User: A tyrosine sits in a loop at this target's binding site, with nanobody side chains gathered around it. The target is a DUF1311 domain-containing protein from Salipiger sp. IMCC34102.

Target sequence: MVTSAAAQEVACSDPQTQTDMNICAAEAAARADDLLNAEWRVTQSFAKARGLGEVLLEAQRAWLGFRDAQCAAEAARYDGGSLQPLVHANCIERLTLRRTDDLRQFREP

Starting nanobody: QVQLQESGGGLVQAGGSLRLSCVASGRSVSGDLMVWFRQAPGKERKFVAAIWQGVPYYAESVKGRFTISRDNAKNTVHLQMNSLKPEDTAVYYCHSLNLRTNEEYWGKGTQVTVSS

The predicted pose of the binder on its target:
């Protein structure tokens, strides 16, 4: 039952060092990315069946570029410290969860 | 919305200490990333220190001299500044950021002047 996620949960539920906080934020971003990838597979199949595969792929690639640029910009506001990885990871998680919802809505009118 | 009010600035000699406070009103900021920035005349605003879920972050130039802390009961963040140097002279701004929503607020700033 206990997995790497459970060990991560324990570390992230207790008071933590700067390093631990950054690790927890990175893991949350990774989980958001996993959710996006799972949704992408379903929504891409939906789109391909309707002749929309190429158009949606173009949108997804553009969105990935946007995500990376936006989160770099948000993190750069905190230049000069180790806070940048925290802000960057939280931005990645936030935008990725939002995109996952948008993809789900694409196949649910 | 949220208003942030800084206090505790002033004139101090090199080697001295000051304690800045930032009081938030409008809502609790206990769930926010709370940050101190500073801006010297003619320079860009620079990150100084932040506190997230009780864990502090510091710019290299202030590590070991500055301590950030949070009092959630008073909706207040403090910056204890020790061993002050003339290069610490700046307007110090309090900043809040909700990492989930990207909602942010800025205070009006408080002047810190360190003479040699």
């Amino acid at each position: 039952m206990v997995t790497s996620a459970a060990a991560q949960e324990v570390a992230c539920s207790d008071p933590q060092t700067q390093t631990d906080m950054n690790i927890c934020a990175a893991e949350a971003a990774a989980r958001a990315d996993d959710l996006l990838n799972a949704e992408w597979r379903v929504t891409q199949s939906f789109a391909k069946a309707r002749g929309l595969g190429e158009v949606l792929l173009e949108a997804q690639r553009a969105w990935l570029g946007f995500r990376d640029a936006q989160c770099a910009a948000e993190a750069a506001r905190y230049d000069g410290g180790s806070l940048q990885p925290l802000v960057h990871a939280n931005c990645i998680e936030r935008l990725t969860l939002r995109r996952t919802d948008d993809l789900r809505q694409f196949r649910e009118p | 919305q949220v208003q942030l009010q800084e206090s505790g600035g002033g004139l101090v000699q090199a080697g001295g200490s000051l304690r800045l406070s930032c009081v938030a009103s409008g809502r609790s900021v206990s769930g926010d990333l709370m940050v101190w920035f500073r801006q010297a005349p003619g320079k860009e605003r620079k990150f100084v220190a932040a506190i997230w879920q009780g864990v502090p972050y510091y710019a290299e130039s202030v590590k070991g001299r500055f301590t950030i802390s949070r009092d959630n009961a008073k909706n207040t963040v403090h910056l204890q500044m020790n061993s002050l140097k003339p290069e610490d002279t700046a307007v110090y701004y309090c900043h809040s950021l909700n990492l989930r929503t990207n909602e942010e607020y800025w205070g009006k700033g408080t002047q810190v002047t360190v003479s040699s």

How do they fit together?

Expert: The structures are predicted, and every verdict on binding is computed from them rather than measured. Numbering is sequential along each chain and follows no antibody scheme.

That tyrosine is the target's Tyr78, surrounded by the binder's Val35, Phe37, Phe47, His95 and Leu97. The binder's CDR2 covers the target's Gln18, Met21, Leu83 and Leu86, while CDR3 reaches Glu74, Arg77, Asn90 and Arg94. Each step makes a replacement in the template, the best design so far, and is judged against it.

User: What happens on changing the binder's tryptophan 52 to tyrosine?

Expert: Predicted binding is improved, and this design becomes the template. Both rings rest against the target's Met21 and Leu86 from CDR2, so the contacts do not explain the gain. The smaller ring may fit more easily beside these hydrophobic side chains.

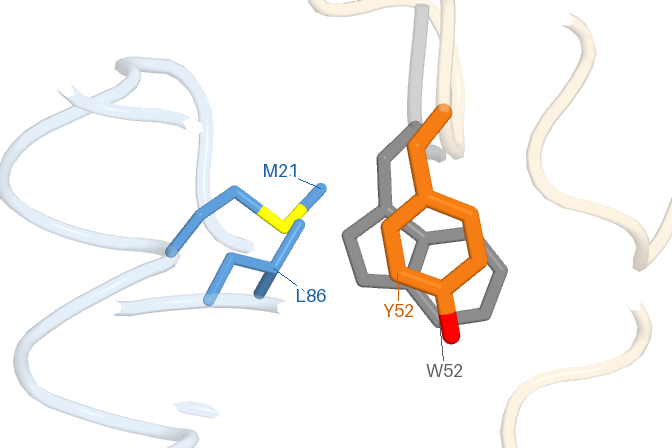
Tryptophan 52 to tyrosine, with the old side chain in gray, the new one in orange and the target's Met21 and Leu86 in blue. Each close-up shows one of several predicted models, with close polar atoms joined by dashes; some don't hold up in repeat predictions, and the text doesn't count them.

User: What about threonine 101 to leucine, in CDR3?

Expert: This is predicted to be harmful, so threonine stays. Either side chain only grazes the target's Arg94, which gives leucine little to bury itself against. The binder's Arg100 gains a salt bridge to the target's Glu93, leaving the decline without a clear cause in the contacts.

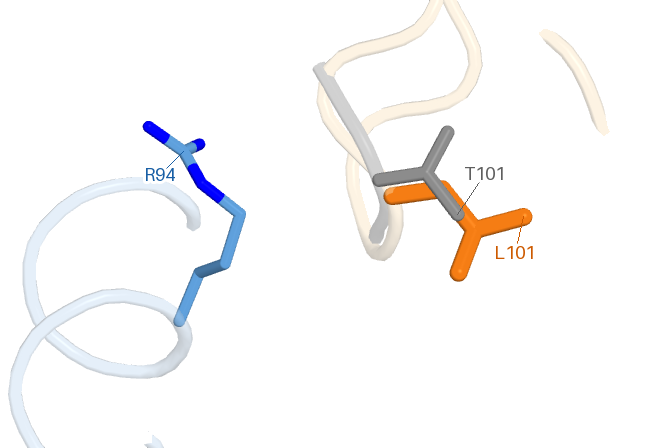
Threonine 101 to leucine, shown with the target's Arg94.

User: And leucine 99 to isoleucine?

Expert: Predicted binding is reduced, and the template keeps leucine. Both isomers lie against the target's Asn90. Isoleucine branches closer to the backbone, which might suit this part of CDR3 less well, although no lost contact shows it.

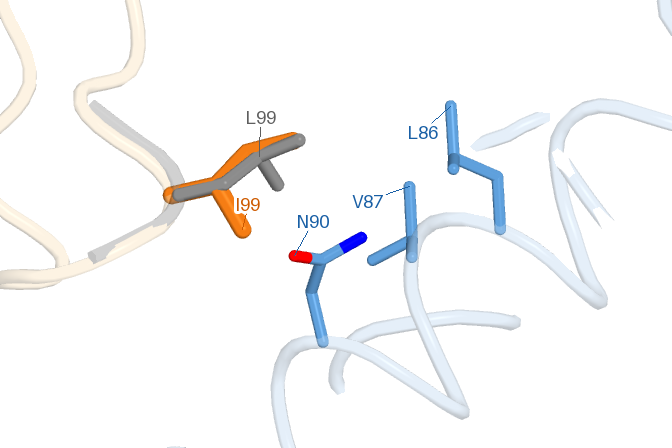
Leucine 99 to isoleucine, with the target's Leu86, Val87 and Asn90.

User: How does tyrosine 52 to asparagine fare?

Expert: It leaves predicted binding unchanged, and Tyr52 stays. Asparagine is smaller and more polar, yet it meets the same Met21 and Leu86 on the target. An aromatic ring appears unnecessary here.

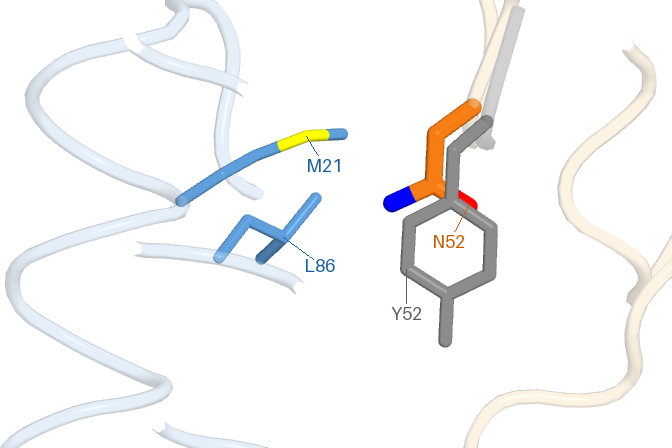
Tyrosine 52 to asparagine, beside the target's Met21 and Leu86.

User: What does the binder's leucine 97 to isoleucine do?

Expert: The replacement is predicted to be harmless, though without a gain it is not kept. In the template, this CDR3 leucine only brushes the target's Tyr78, and isoleucine brushes both Tyr78 and Arg77. Such light contact probably makes the exact shape unimportant.

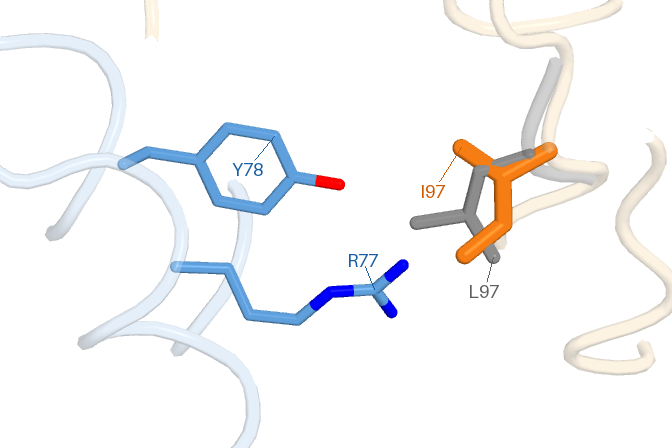
Leucine 97 to isoleucine, near the target's Arg77 and Tyr78.

User: What about tyrosine 57 to serine, in CDR2?

Expert: Predicted binding is reduced, so Tyr57 remains. Its ring lies against the target's Gln18, Ser82, Leu83 and Leu86, whereas serine offers only a hydrogen bond to Gln18. The binder's Gln53 also leaves the target's Met21, and its Pro56 loses a backbone hydrogen bond to Gln18. Removing the ring seems to loosen the neighboring loop too.

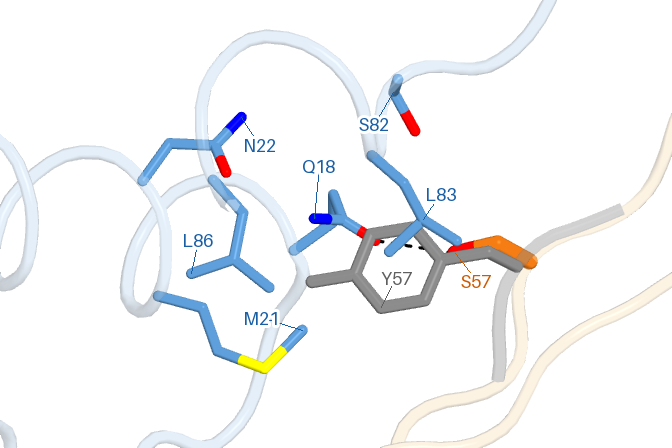
Tyrosine 57 to serine, with the target's Gln18, Met21, Asn22, Ser82, Leu83 and Leu86.

User: And tyrosine 57 to arginine?

Expert: Predicted binding is sharply reduced, and the template stands. Arginine hydrogen-bonds to the target's Gln18 and leans on Gln18 and Leu83, but gives up Ser82 and Leu86. The binder's Pro56 again loses its backbone bond, while its Gln53 picks up the target's Pro15. A flexible, charged side chain is probably a poor substitute for a flat ring beside these leucines.

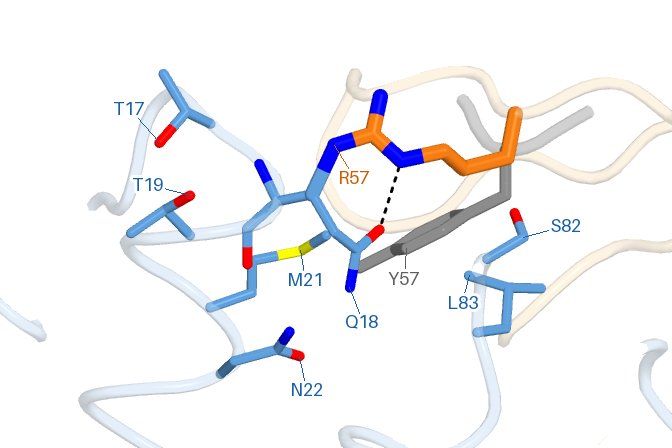
Tyrosine 57 to arginine, among target residues including Gln18, Ser82 and Leu83.

User: What comes of arginine 100 to glutamine?

Expert: Predicted binding is unchanged, so arginine is retained. It only skims the target's Arg94 from CDR3, and glutamine skims Asn90 and Arg94. The positive charge seems to matter little at this edge of the interface.

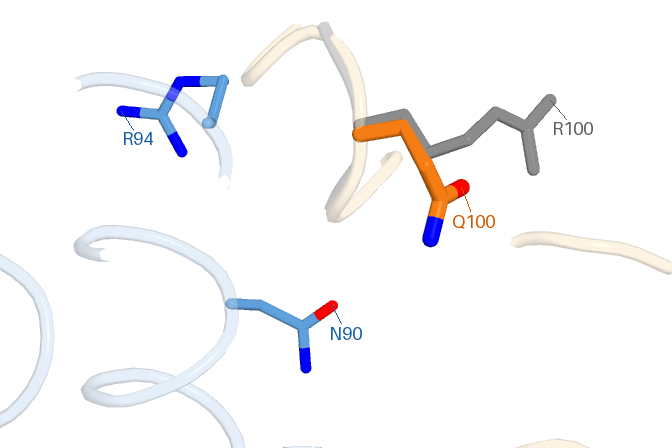
Arginine 100 to glutamine, near the target's Asn90 and Arg94.

User: What about leucine 33 to tyrosine, in CDR1?

Expert: This is predicted to be very harmful, and leucine stays. In the template it nestles against the target's Tyr78 and Leu83. With tyrosine, the complex cannot be modelled reliably, so there are no new contacts to compare. A plausible reading is that the ring and its hydroxyl overfill a snug hydrophobic space.

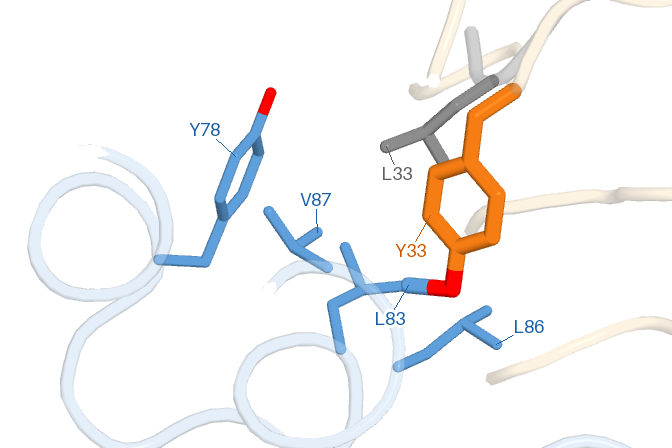
Leucine 33 to tyrosine, with the target's Tyr78, Leu83, Leu86 and Val87.

User: How does tyrosine 57 to histidine turn out?

Expert: It reduces predicted binding and is set aside. Histidine keeps the target's Gln18 and Leu83 and hydrogen-bonds to Ser82, but no longer reaches Leu86. The binder's Gln53 loses Met21, and Pro56 loses its backbone bond to Gln18. A smaller, more polar ring apparently does only part of tyrosine's job.

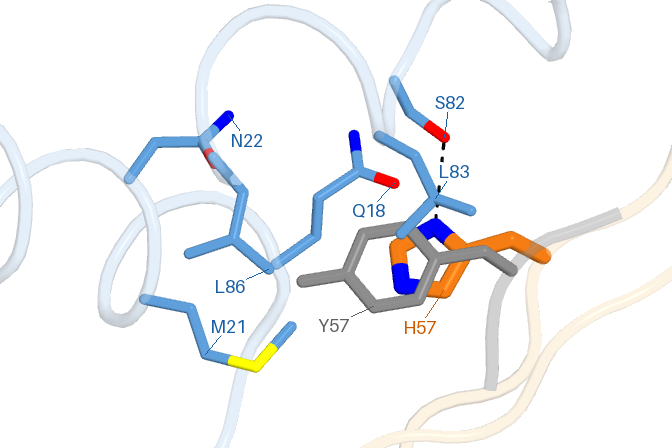
Tyrosine 57 to histidine, among target residues including Gln18, Ser82, Leu83 and Leu86.

User: And tyrosine 52 to phenylalanine?

Expert: The step is predicted to be harmless, with no gain to displace Tyr52. Phenylalanine touches the same Met21 and Leu86 on the target, so the hydroxyl looks dispensable. Since asparagine also serves, the earlier improvement may owe more to shedding tryptophan's bulk than to anything special about tyrosine.

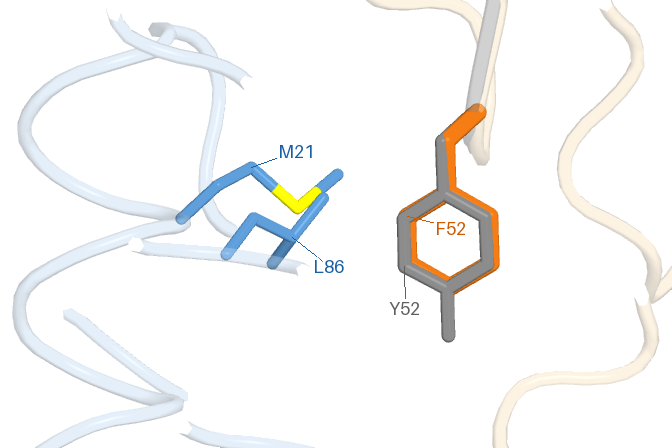
Tyrosine 52 to phenylalanine, beside the target's Met21 and Leu86.

User: What happens with alanine 50 to threonine?

Expert: Predicted binding is greatly reduced, and alanine is kept. Its methyl group, in CDR2, makes only glancing contact with the target's Leu83, and the threonine design yields no trustworthy binding arrangement. There may be no room for a branched, partly polar side chain here. Light contact need not mean spare space.

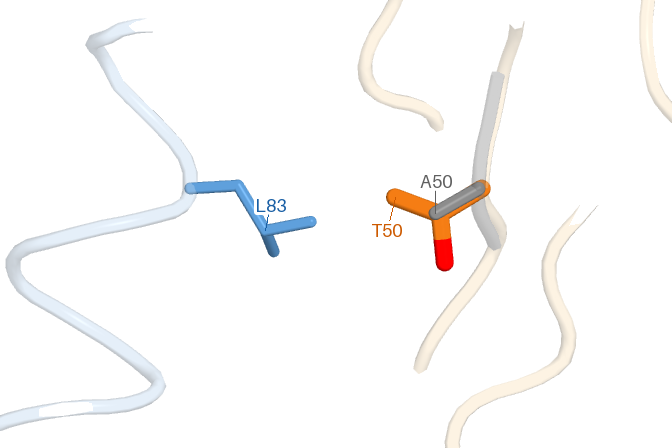
Alanine 50 to threonine, next to the target's Leu83.

User: What about alanine 59 to phenylalanine?

Expert: Predicted binding is unchanged, as is the template. This CDR2 alanine has no consistent partner on the target, and phenylalanine just reaches Asp79. The ring seems to have room, but an acidic loop residue offers it little hydrophobic surface.

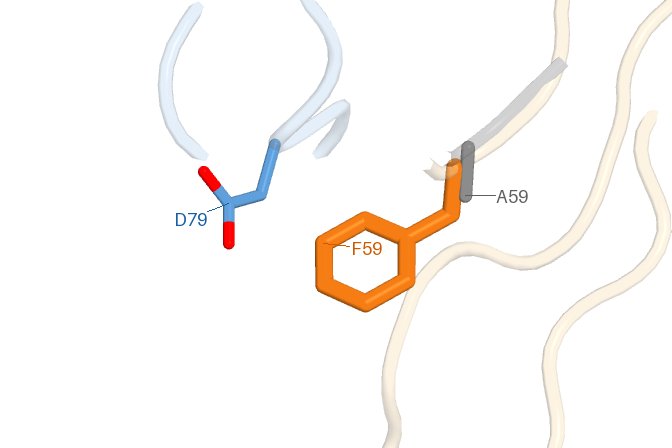
Alanine 59 to phenylalanine, near the target's Asp79.

User: And glycine 54 to serine?

Expert: This is predicted to be helpful, and Ser54 joins Tyr52 in the template. Glycine makes no lasting contact, whereas serine lightly meets the target's Asp14, Pro15 and Gln16. The binder's Tyr57 also regains a hydrogen bond to the target's Asn22 that it has in the starting design. Serine suits a polar loop and is less flexible than glycine, so it may help settle CDR2.

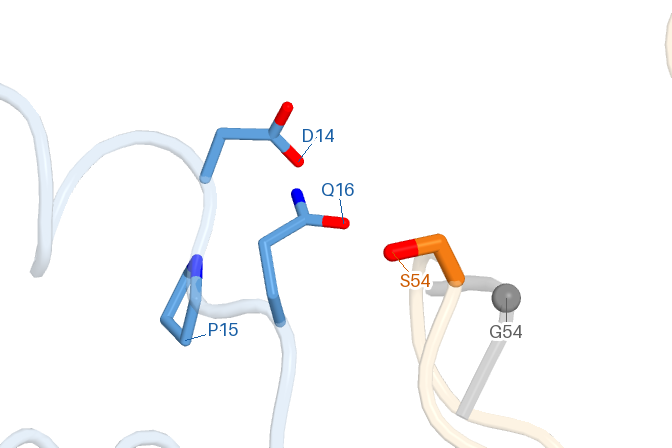
Glycine 54 to serine, with the target's Asp14, Pro15 and Gln16.

User: On that template, what does tyrosine 57 to threonine do?

Expert: It sharply reduces predicted binding, so tyrosine stays. Threonine hydrogen-bonds to the target's Gln18 but loses the ring's packing and the bond to Asn22. The binder's Phe47, Gln53 and Val55 also part from the target's Tyr78, Met21 and Gln16, respectively. New contact between the binder's Leu99 and the target's Leu86 does not compensate, and the spread of losses suggests that the whole nanobody shifts.

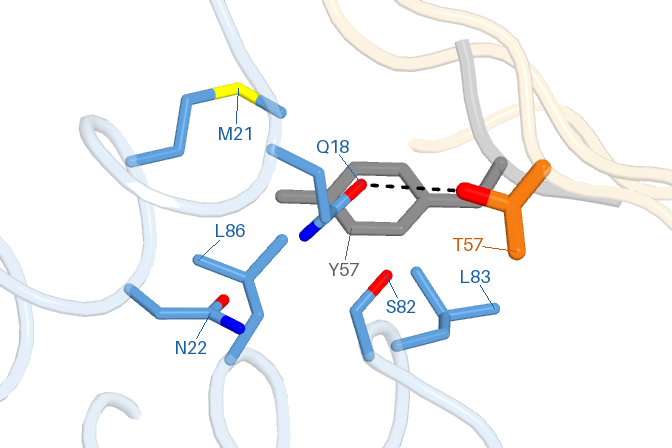
Tyrosine 57 to threonine, with the target's Gln18, Met21, Asn22, Ser82, Leu83 and Leu86.

User: What about arginine 100 to tryptophan?

Expert: The replacement is predicted to be harmful and is dropped. Where arginine only skims the target's Arg94, tryptophan rests against the target's Glu93 and Leu97, and the binder's Leu99 gains a backbone hydrogen bond to Arg94. These added contacts do not account for the decline. Since glutamine is tolerated, a bulky ring is a likelier cause than the missing charge.

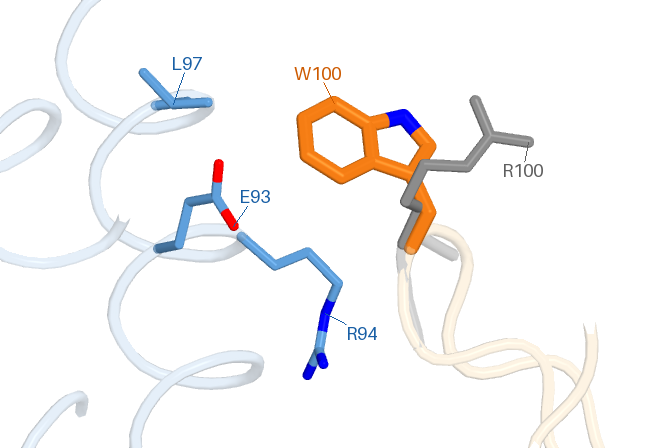
Arginine 100 to tryptophan, with the target's Glu93, Arg94 and Leu97.

User: How does tyrosine 57 to isoleucine fare?

Expert: Predicted binding is reduced, and Tyr57 is retained. Isoleucine contacts the target's Gln18, Met21 and Leu83, but misses Ser82, Leu86 and the bond to Asn22. Elsewhere, the binder's Ala50, Ser54 and Leu99 engage the target's Leu83, Asp14 and Leu86, respectively, while Val35 and Phe47 lose Tyr78 and Gln53 loses Met21. Hydrophobicity alone does not seem to replace tyrosine's reach and shape.

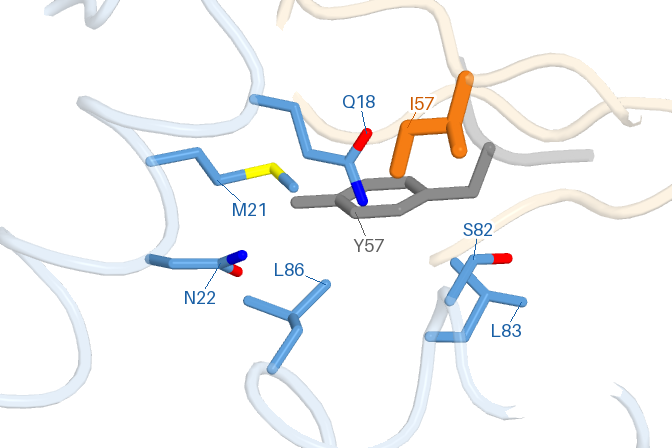
Tyrosine 57 to isoleucine, among target residues including Gln18, Met21 and Leu83.

User: And valine 55 to serine?

Expert: Predicted binding is greatly reduced, so valine stays. From CDR2 it lies along the target's Gln16, Thr17, Gln18 and Met21, and serine keeps only Met21. The binder's Tyr57 also loses its hydrogen bond to Asn22. Valine's branched, nonpolar surface probably seats the loop where the target's helix begins.

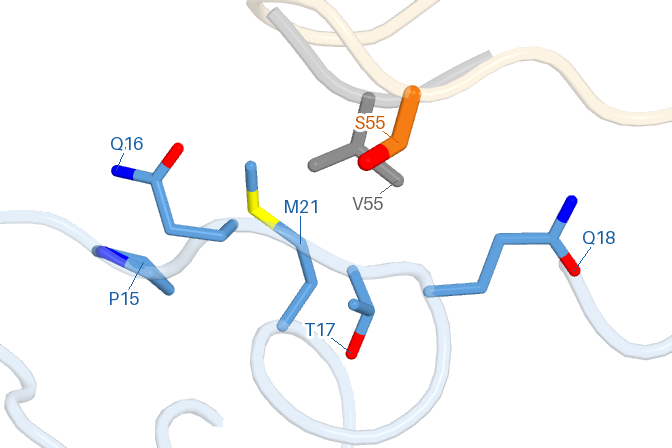
Valine 55 to serine, with the target's Pro15, Gln16, Thr17, Gln18 and Met21.

User: Which design is best overall?

Expert: It is the one carrying tryptophan 52 to tyrosine and glycine 54 to serine. Its predicted binding is much improved over the start, though the modelled interface is only moderately confident.

Final nanobody: QVQLQESGGGLVQAGGSLRLSCVASGRSVSGDLMVWFRQAPGKERKFVAAIYQSVPYYAESVKGRFTISRDNAKNTVHLQMNSLKPEDTAVYYCHSLNLRTNEEYWGKGTQVTVSS

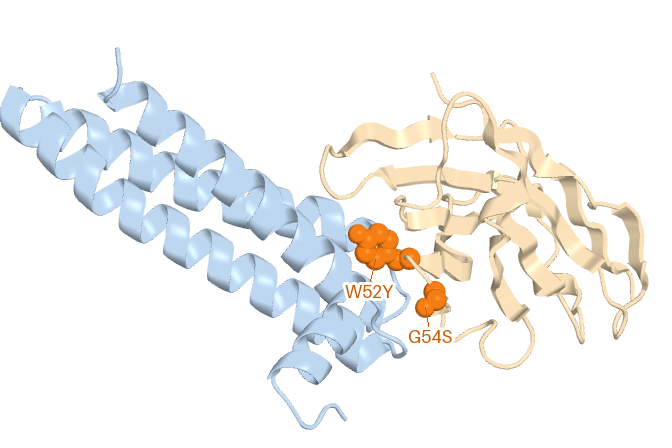
The final complex, with the target in pale blue, the binder in pale orange and the replaced Tyr52 and Ser54 side chains as orange spheres.

User: What does this target want from a binder?

Expert: The predictions favor a close fit of CDR2 over the target's Gln18, Met21, Leu83 and Leu86. At binder position 57 they favor tyrosine, which spans Gln18 and both leucines and hydrogen-bonds to Asn22; none of the alternatives tried there reaches Leu86. Position 55 favors nonpolar valine over serine, and position 54 serine over glycine. Position 52 accepts tyrosine, phenylalanine or asparagine, with tryptophan less suitable. Beside the target's Leu83, the binder does best with leucine at 33 and little alanine at 50, and against Asn90 with leucine at 99.

The binder's Val35, Phe37 and Phe47 enclose the target's Tyr78, its Asn102 hydrogen-bonds to Glu74, and its Glu104 forms a salt bridge with Arg77. These contacts persist in the final model, but no step tests them directly.

The predictions argue against crowding positions 33 and 50, giving up Tyr57 or Val55, and adding hydrophobic bulk at 100 or 101, beside the target's charged Glu93 and Arg94.